# Side-chain changes in a minibinder for an unannotated freshwater protein

Our target was an unannotated protein from a freshwater metagenome, possibly just one domain of it.

Target sequence: MATVRLRRGAQEDVAKADGSQLSAIANGLKKLQVSPDLRGEALGDNLAGYRKLVLGCRKLRIVYKYDPLEDLVIVIAIGRRRDEEVYKLALSRISDDSADSLGDI

Starting binder: MSEEESELEEEIERLRRIIRRIKRFFAENGNFDDDDDDDDDGDDDDDGDGSTSLDDFVELFKFLIRILEEQLKDLEEELKKKKKD

Computed backbone of the complex, before any changes:
Amino acid sequence: MATVRLRRGAQEDVAKADGSQLSAIANGLKKLQVSPDLRGEALGDNLAGYRKLVLGCRKLRIVYKYDPLEDLVIVIAIGRRRDEEVYKLALSRISDDSADSLGDI
Amino acid sequence: MSEEESELEEEIERLRRIIRRIKRFFAENGNFDDDDDDDDDGDDDDDGDGSTSLDDFVELFKFLIRILEEQLKDLEEELKKKKKD
């Protein structure tokens, strides 16, 4: 089974969720332990290499990446589909990590 | 001491706070009527099980907490290594 880890932004997304959202999120994360490269749908464009999983409530999505060499799922963002919110969050978080943003603390 | 240690300590504390918030949320949702912190007489007859969905909820909660606590443990070990250097 794959290891699932949440990056910092996804941890904060979980902390904001209410109980029904937490249950849906935990269920989705549990599903990603099995065949994470076959679940969900691949994303393209600026999120190429990442995937999304739609949660049972249909309001939430999990954006993640799977590393098959380490059998590891890294969750980048969890959020609503409305107004592309979750994808914008994922893009900003990927940019911060790879662009170095010395933006400071 | 260093900026890296300070950032790591902040991350550890933030994750601990998140874990506590989730645990508190589960306690408020899950056990308003029975818990056994007390000696009711606890003689339930249970047969059963309609608790299948409740057991699923508890398992999902424990899974989420385990993921976060494993990440916390890794951060704490990293901080210990930096203090030794």

Every structure and outcome here came from computation, with nothing measured at the bench.

## Glu3Arg/Phe61Leu/Gln71Asn/Asp74Tyr

We began with these four changes, and the binder was predicted to bind more strongly than the starting baseline. On its second helix, Leu61 reached the target's Leu22, which Phe61 had not. The shorter Asn71 stopped packing against target Leu6 but kept the hydrogen bond to its backbone. Tyr74 traded a salt bridge with target Arg5 for packing, plausibly because a flat ring suits arginine.

Position 3 made no lasting contact. As the pose shifted, binder Glu11 gained a hydrogen bond to target Gln11 and packed against target Arg8. No single change could claim the credit, and all four entered the baseline.

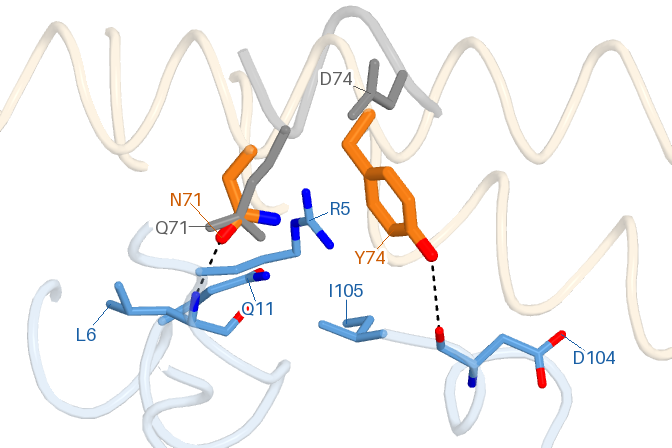
Gln71Asn/Asp74Tyr near target Arg5 and Leu6, with old side chains gray, new ones orange and target residues blue. Dashes in these pictures mark polar contacts in a single prediction; some don't hold up in repeat predictions, and the text doesn't count them.

## Asp44Val/Gly50Ser

The calculation for this pair suggested unchanged binding. Both sat in the binder's long loop, without stable target contacts before or after. We kept the baseline.

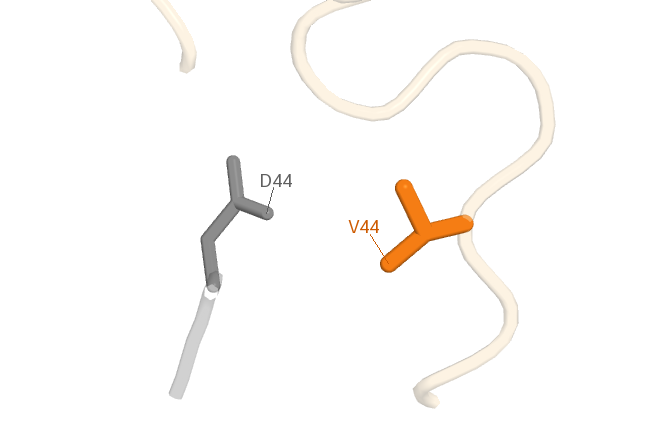
Asp44Val, with the old binder overlaid on the new pose and no target residue close enough to draw.

## Arg14Leu/Asp44Val

Introducing these was expected to leave binding intact. On the first helix, Arg14 had been near the target's like-charged Arg8, whereas Leu14 packed against target Gln11 and Glu12. Val44 again stayed clear. Removing a repulsion sounds helpful, but the pose shifted and binder Phe25 lost target Leu22, so gains and losses may have cancelled. Neither change was kept.

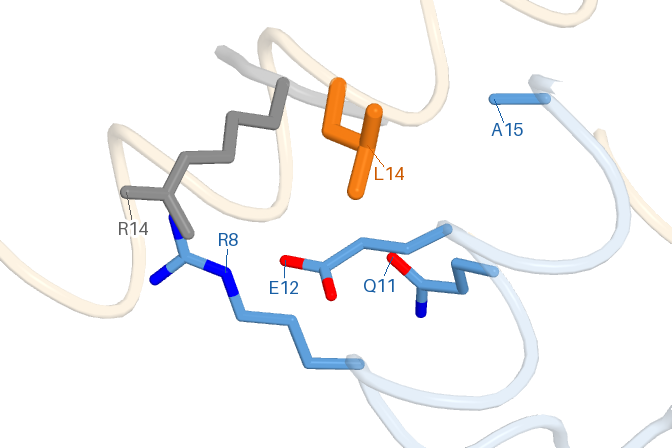
Arg14Leu beside target Arg8, Gln11 and Glu12.

## Glu11Phe/Lys82Thr

Our prediction here was a much worse binder. Phe11, on the first helix, still packed against target Arg8 and Gln11 and added Ile105, but its ring could not replace glutamate's hydrogen bond to Gln11. The pose also shifted. Since position 82 made no steady contact either way, I suspect this polar patch preferred a polar partner.

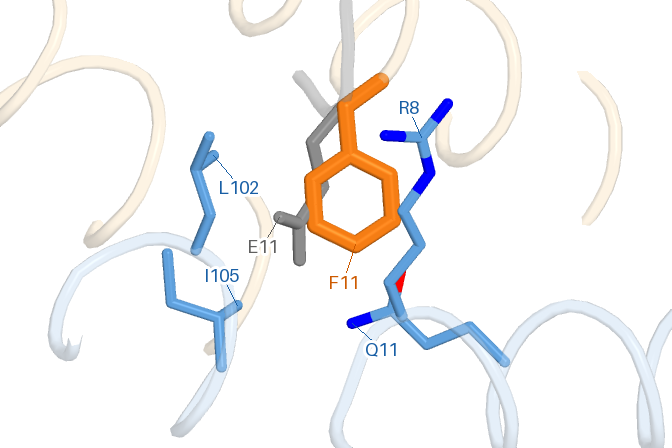
Glu11Phe with target Arg8, Gln11 and Ile105.

## Glu4Val/Phe57Glu/Phe63Ile/Leu64Ala

This combination was predicted to impair binding. Glu57 added a hydrogen bond to target Ser23, where the phenylalanine had only packed. Ile63 kept target Lys30 but lost Leu29 and Gln33. Ala64 settled against target Ala26, where leucine had brushed several hydrophobic residues, and position 4 stayed clear. Stripping this much nonpolar surface from the second helix may have been costly, though we could not single out a cause.

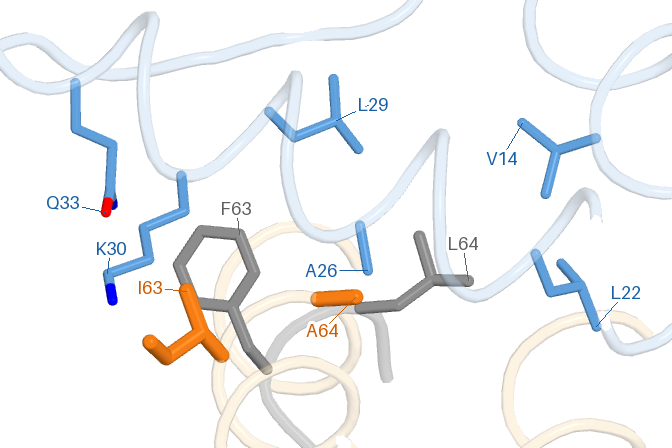
Phe63Ile/Leu64Ala facing target Ala26, Leu29, Lys30 and Gln33.

## Glu4Arg/Glu7Leu

In the model, this variant associated about as readily as the baseline. Arg4 just reached target Asp100, and Leu7 grazed target Arg8 as glutamate had. These early first-helix positions seemed too peripheral to matter much, and the baseline stood.

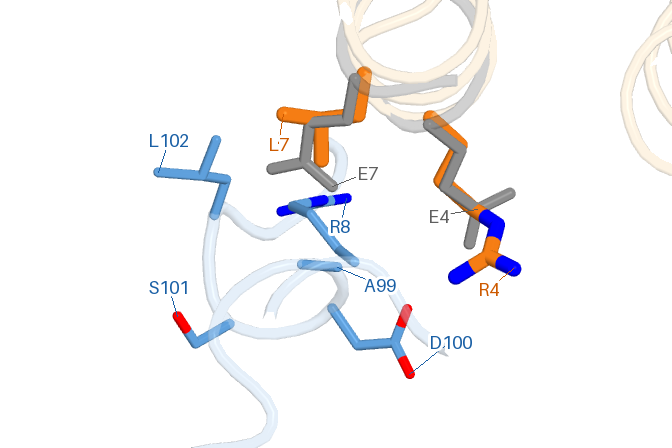
Glu4Arg/Glu7Leu near target Arg8 and Asp100.

## Leu8Pro/Phe25Trp/Phe63Trp/Lys82Val

We evaluated these together, and predicted binding was far weaker than the baseline's. Trp63 kept phenylalanine's contacts, adding target Ala26 and a hydrogen bond to target Gln33. Trp25 held target Gly19 but lost Leu22. Neither position 8 nor 82 engaged the target, yet proline lacks the backbone NH that a helix needs. A disturbed first helix or the bulkier rings could explain the drop.

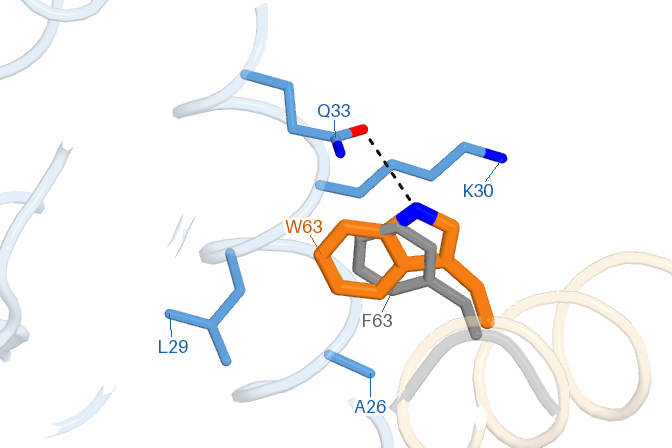
Phe63Trp against target Ala26, Leu29, Lys30 and Gln33.

## Asp49Asn/Leu64Ala/Arg66Met/Ile67Gly

The prediction suggested much poorer binding, and it gave no reliable placement from which to read new contacts. Previously, binder Leu64 and Ile67 had lightly touched hydrophobic target residues, including Val14 and Val4 respectively, while positions 49 and 66 had no stable partners. Trimming both hydrophobic side chains, with glycine also loosening the second helix, may have undermined the binding face.

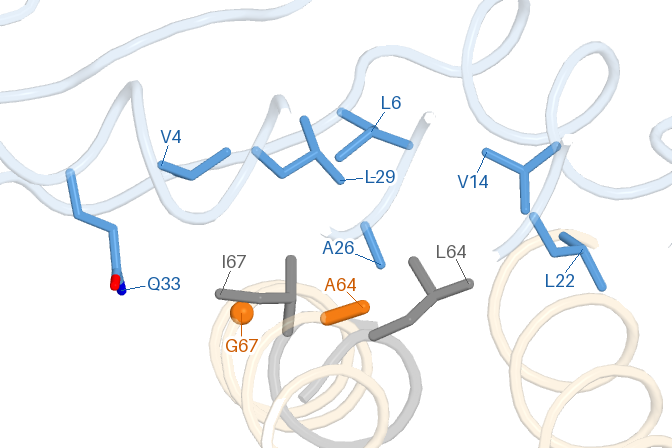
Leu64Ala/Ile67Gly overlaid on the earlier design's pose, near target Val4, Leu6, Val14 and Leu29.

## Phe25Ile/Asp49Gly

Making these changes was predicted to leave binding much as it was. The first helix's Phe25 had rested on target Gly19 and Leu22, while Ile25 only skimmed Leu22. In the shifted pose, binder Ile22 took up packing against that leucine, perhaps compensating. Loop position 49 remained uninvolved, and we kept the baseline.

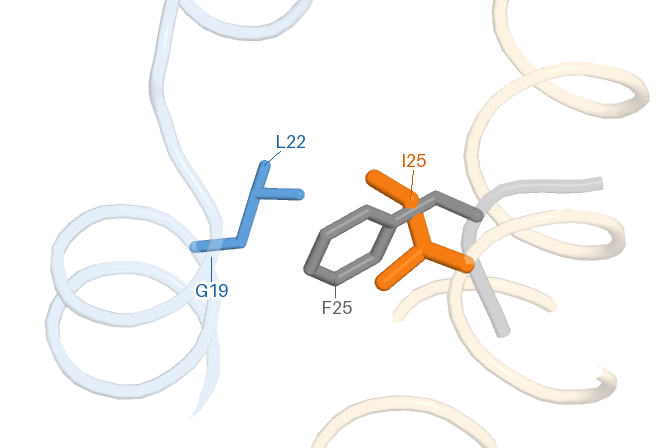
Phe25Ile beside target Gly19 and Leu22.

## Glu7Lys/Asp49Asn

We marked this pair as neutral for predicted binding. Reversing the charge at position 7 removed only a faint contact with target Arg8, and position 49 again found no partner. Neither change went forward.

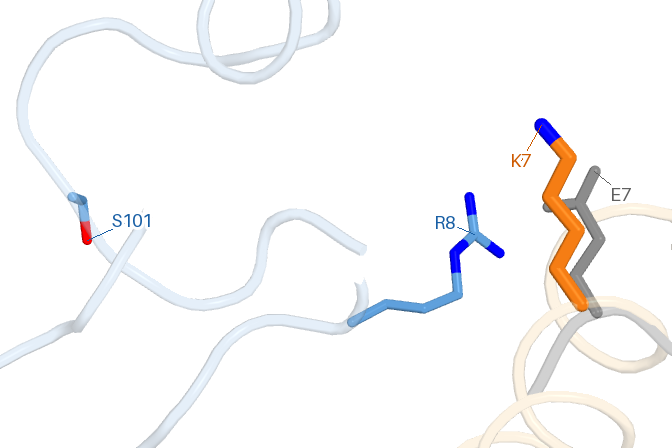
Glu7Lys near target Arg8 and Ser101.

## Leu15Glu/Ile18Leu/Arg21Phe/Thr52Glu

These changes were computed to impair binding severely, and no trustworthy pose emerged. Along the baseline's first helix, Leu15 and Ile18 had packed against target Gln11, with Ile18 also covering target Ala15. Binder Arg21 had grazed that alanine, and the loop's Thr52 had no steady partner. Putting a charge into the hydrophobic stripe at position 15 was a plausible cause, but it was never tested alone.

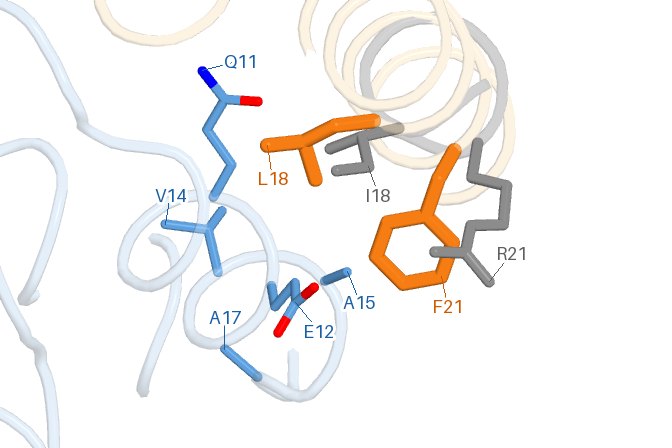
Ile18Leu/Arg21Phe near target Gln11, Val14 and Ala15.

## Glu7Ile/Leu60Met

This variant was modelled to associate less readily than the baseline. The second helix's Leu60 had packed against target Ser23, Ala26 and Asn27, and the more flexible methionine lost Ser23. Ile7 swapped a glancing contact with target Arg8 for one with Ile105. Because position 7 had tolerated leucine and lysine, I would lean toward a poorer fit at 60.

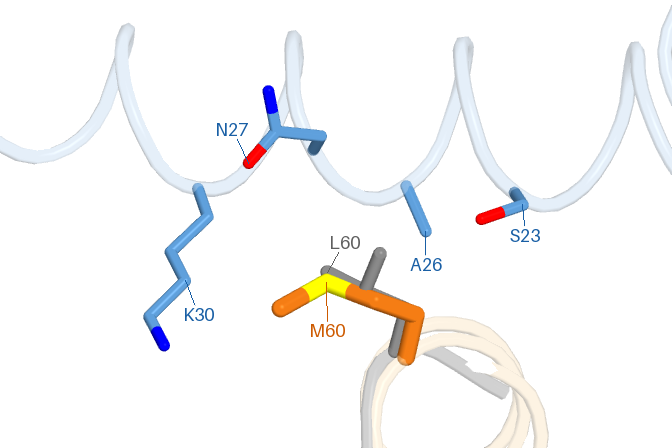
Leu60Met against target Ser23, Ala26 and Asn27.

## Leu60Ser/Tyr74Val

On evaluation, this design was predicted to bind far more weakly than the baseline. Ser60 hydrogen-bonded to target Asn27 and kept Ala26, but lost Ser23. Val74 hardly reached target Arg5, where tyrosine had packed. The pose moved, and binder Glu11 lost its hydrogen bond to target Gln11. One new polar contact apparently could not make up for shrinking two second-helix side chains.

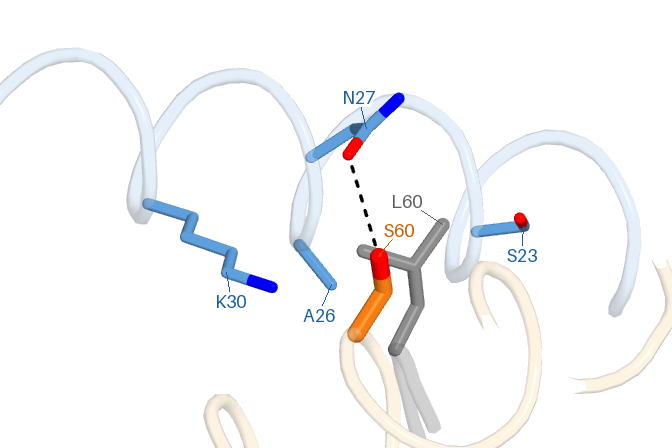
Leu60Ser with target Ser23, Ala26 and Asn27.

## Glu4Lys/Leu60Tyr/Phe63Tyr/Leu64Ile

The computation pointed to much poorer binding. Locally, things looked fine. Tyr60 kept leucine's partners, Tyr63 added target Ala26 and a hydrogen bond to target Gln33, and Ile64 packed against Ala26 too, while Lys4 stayed clear. Elsewhere, though, binder Glu11 lost its hydrogen bond and its packing on target Arg8, and binder Phe57 lost target Ser23. Crowding around Ala26 may have loosened the rest of the interface.

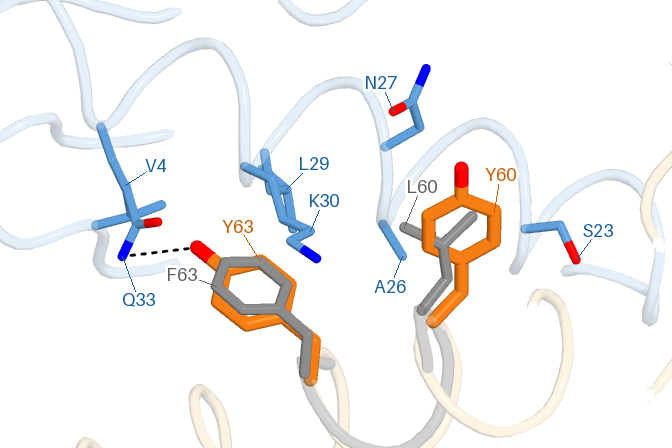
Leu60Tyr/Phe63Tyr facing target Ser23, Ala26, Asn27, Lys30 and Gln33.

## Asn71Asp/Leu75Ala

Introducing this pair was expected to lower binding sharply. Asp71 made a salt bridge with target Arg5 but lost the hydrogen bond to the backbone of target Leu6. Asparagine's amide can donate a hydrogen bond, which a carboxylate cannot. Ala75 gave up a slight contact with target Gln11, and as the pose shifted, binder Tyr74 came off Arg5. The backbone bond may have held this end of the second helix in register.

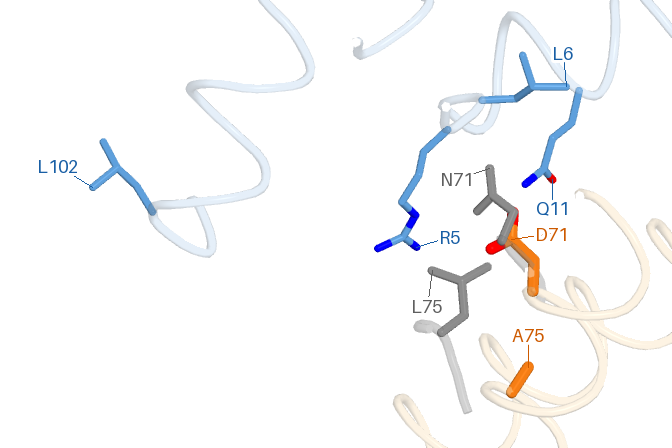
Asn71Asp/Leu75Ala near target Arg5, Leu6 and Gln11.

## Gly48Tyr/Tyr74Gln

We noted this one down as predicted to be a worse binder. Gln74 still packed against target Arg5, although binder Leu61 lost target Leu22. Loop position 48 had no lasting contact either way. Together with the valine design, this hinted that a broad ring suited position 74, though replacing the loop glycine may also have mattered.

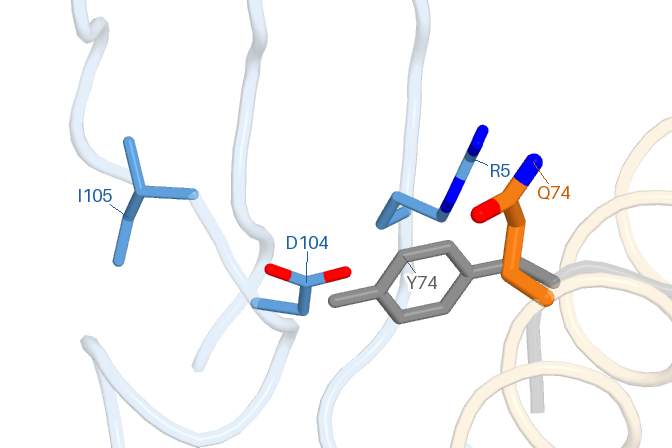
Tyr74Gln beside target Arg5, Asp104 and Ile105.

## Met1Ser/Asp37Pro

This pair was predicted to improve binding. Neither the N-terminal position nor the loop position made a stable target contact, before or after, so the contacts offered no explanation. Proline might have restrained the loop, but that is speculation. Both changes entered the baseline.

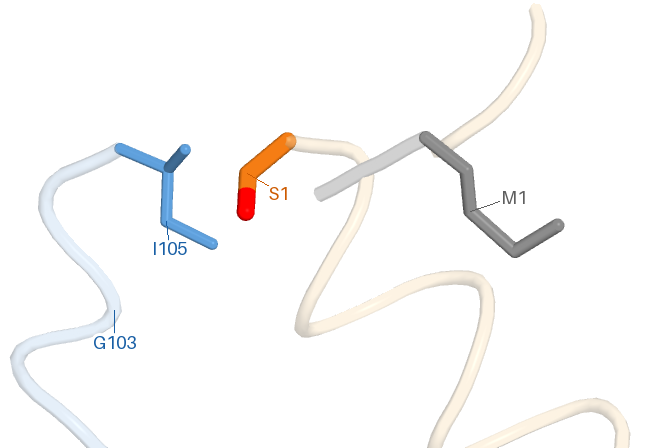
Met1Ser near target Gly103 and Ile105, with the old binder overlaid on the new pose.

## Arg3Lys/Phe63Leu

This variant was computed to associate about as readily as the new baseline. Lys3 lost arginine's faint contact with target Asp100. Leu63 kept only target Lys30, but binder Ile67 now packed against target Val4 and Leu29, perhaps filling in. So the ring at 63 appeared dispensable, and the similar contact loss with isoleucine need not have caused that earlier decline. The baseline stayed.

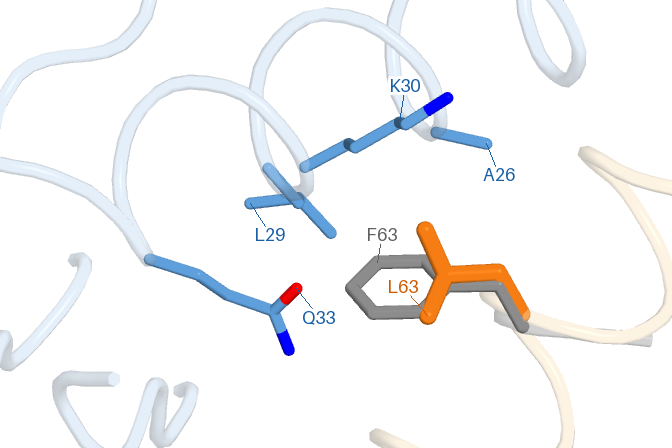
Phe63Leu facing target Leu29, Lys30 and Gln33.

## What this target wants

The best design carried Met1Ser/Glu3Arg/Asp37Pro/Phe61Leu/Gln71Asn/Asp74Tyr. It had a confidently modelled interface and was predicted to bind far better than the start.

Final binder: SSREESELEEEIERLRRIIRRIKRFFAENGNFDDDDPDDDDGDDDDDGDGSTSLDDFVELLKFLIRILEENLKYLEEELKKKKKD

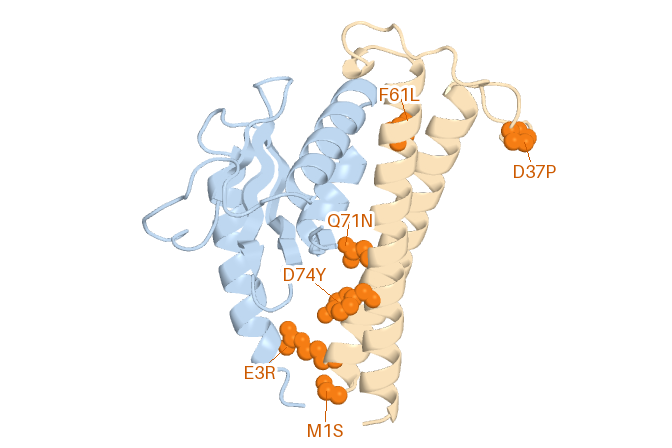
The final complex, with the target pale blue, the binder pale orange and side chains that differ from the start as orange spheres.

So what did the predictions favor? Most changes came in groups, so these are inferences. On the binder's first helix, they favored polar Glu11 hydrogen-bonding to target Gln11, followed by hydrophobic Leu15 and Ile18 over target Gln11 and Ala15. Position 25, near target Leu22, accepted phenylalanine or isoleucine.

On the second helix, they favored Phe57 against target Ser23, Leu60 against target Ala26 and Asn27, phenylalanine or leucine at 63, and retaining hydrophobic Leu64 and Ile67. Along the target's strand, they favored an amide at 71 for the Leu6 backbone and tyrosine at 74 against Arg5.

They disfavored designs with proline or glycine in the helices, extra bulk around target Ala26, or hydrophobic packing traded for charge or a lone hydrogen bond. Positions 4, 7, 44, 49 and 50 seemed largely free to vary.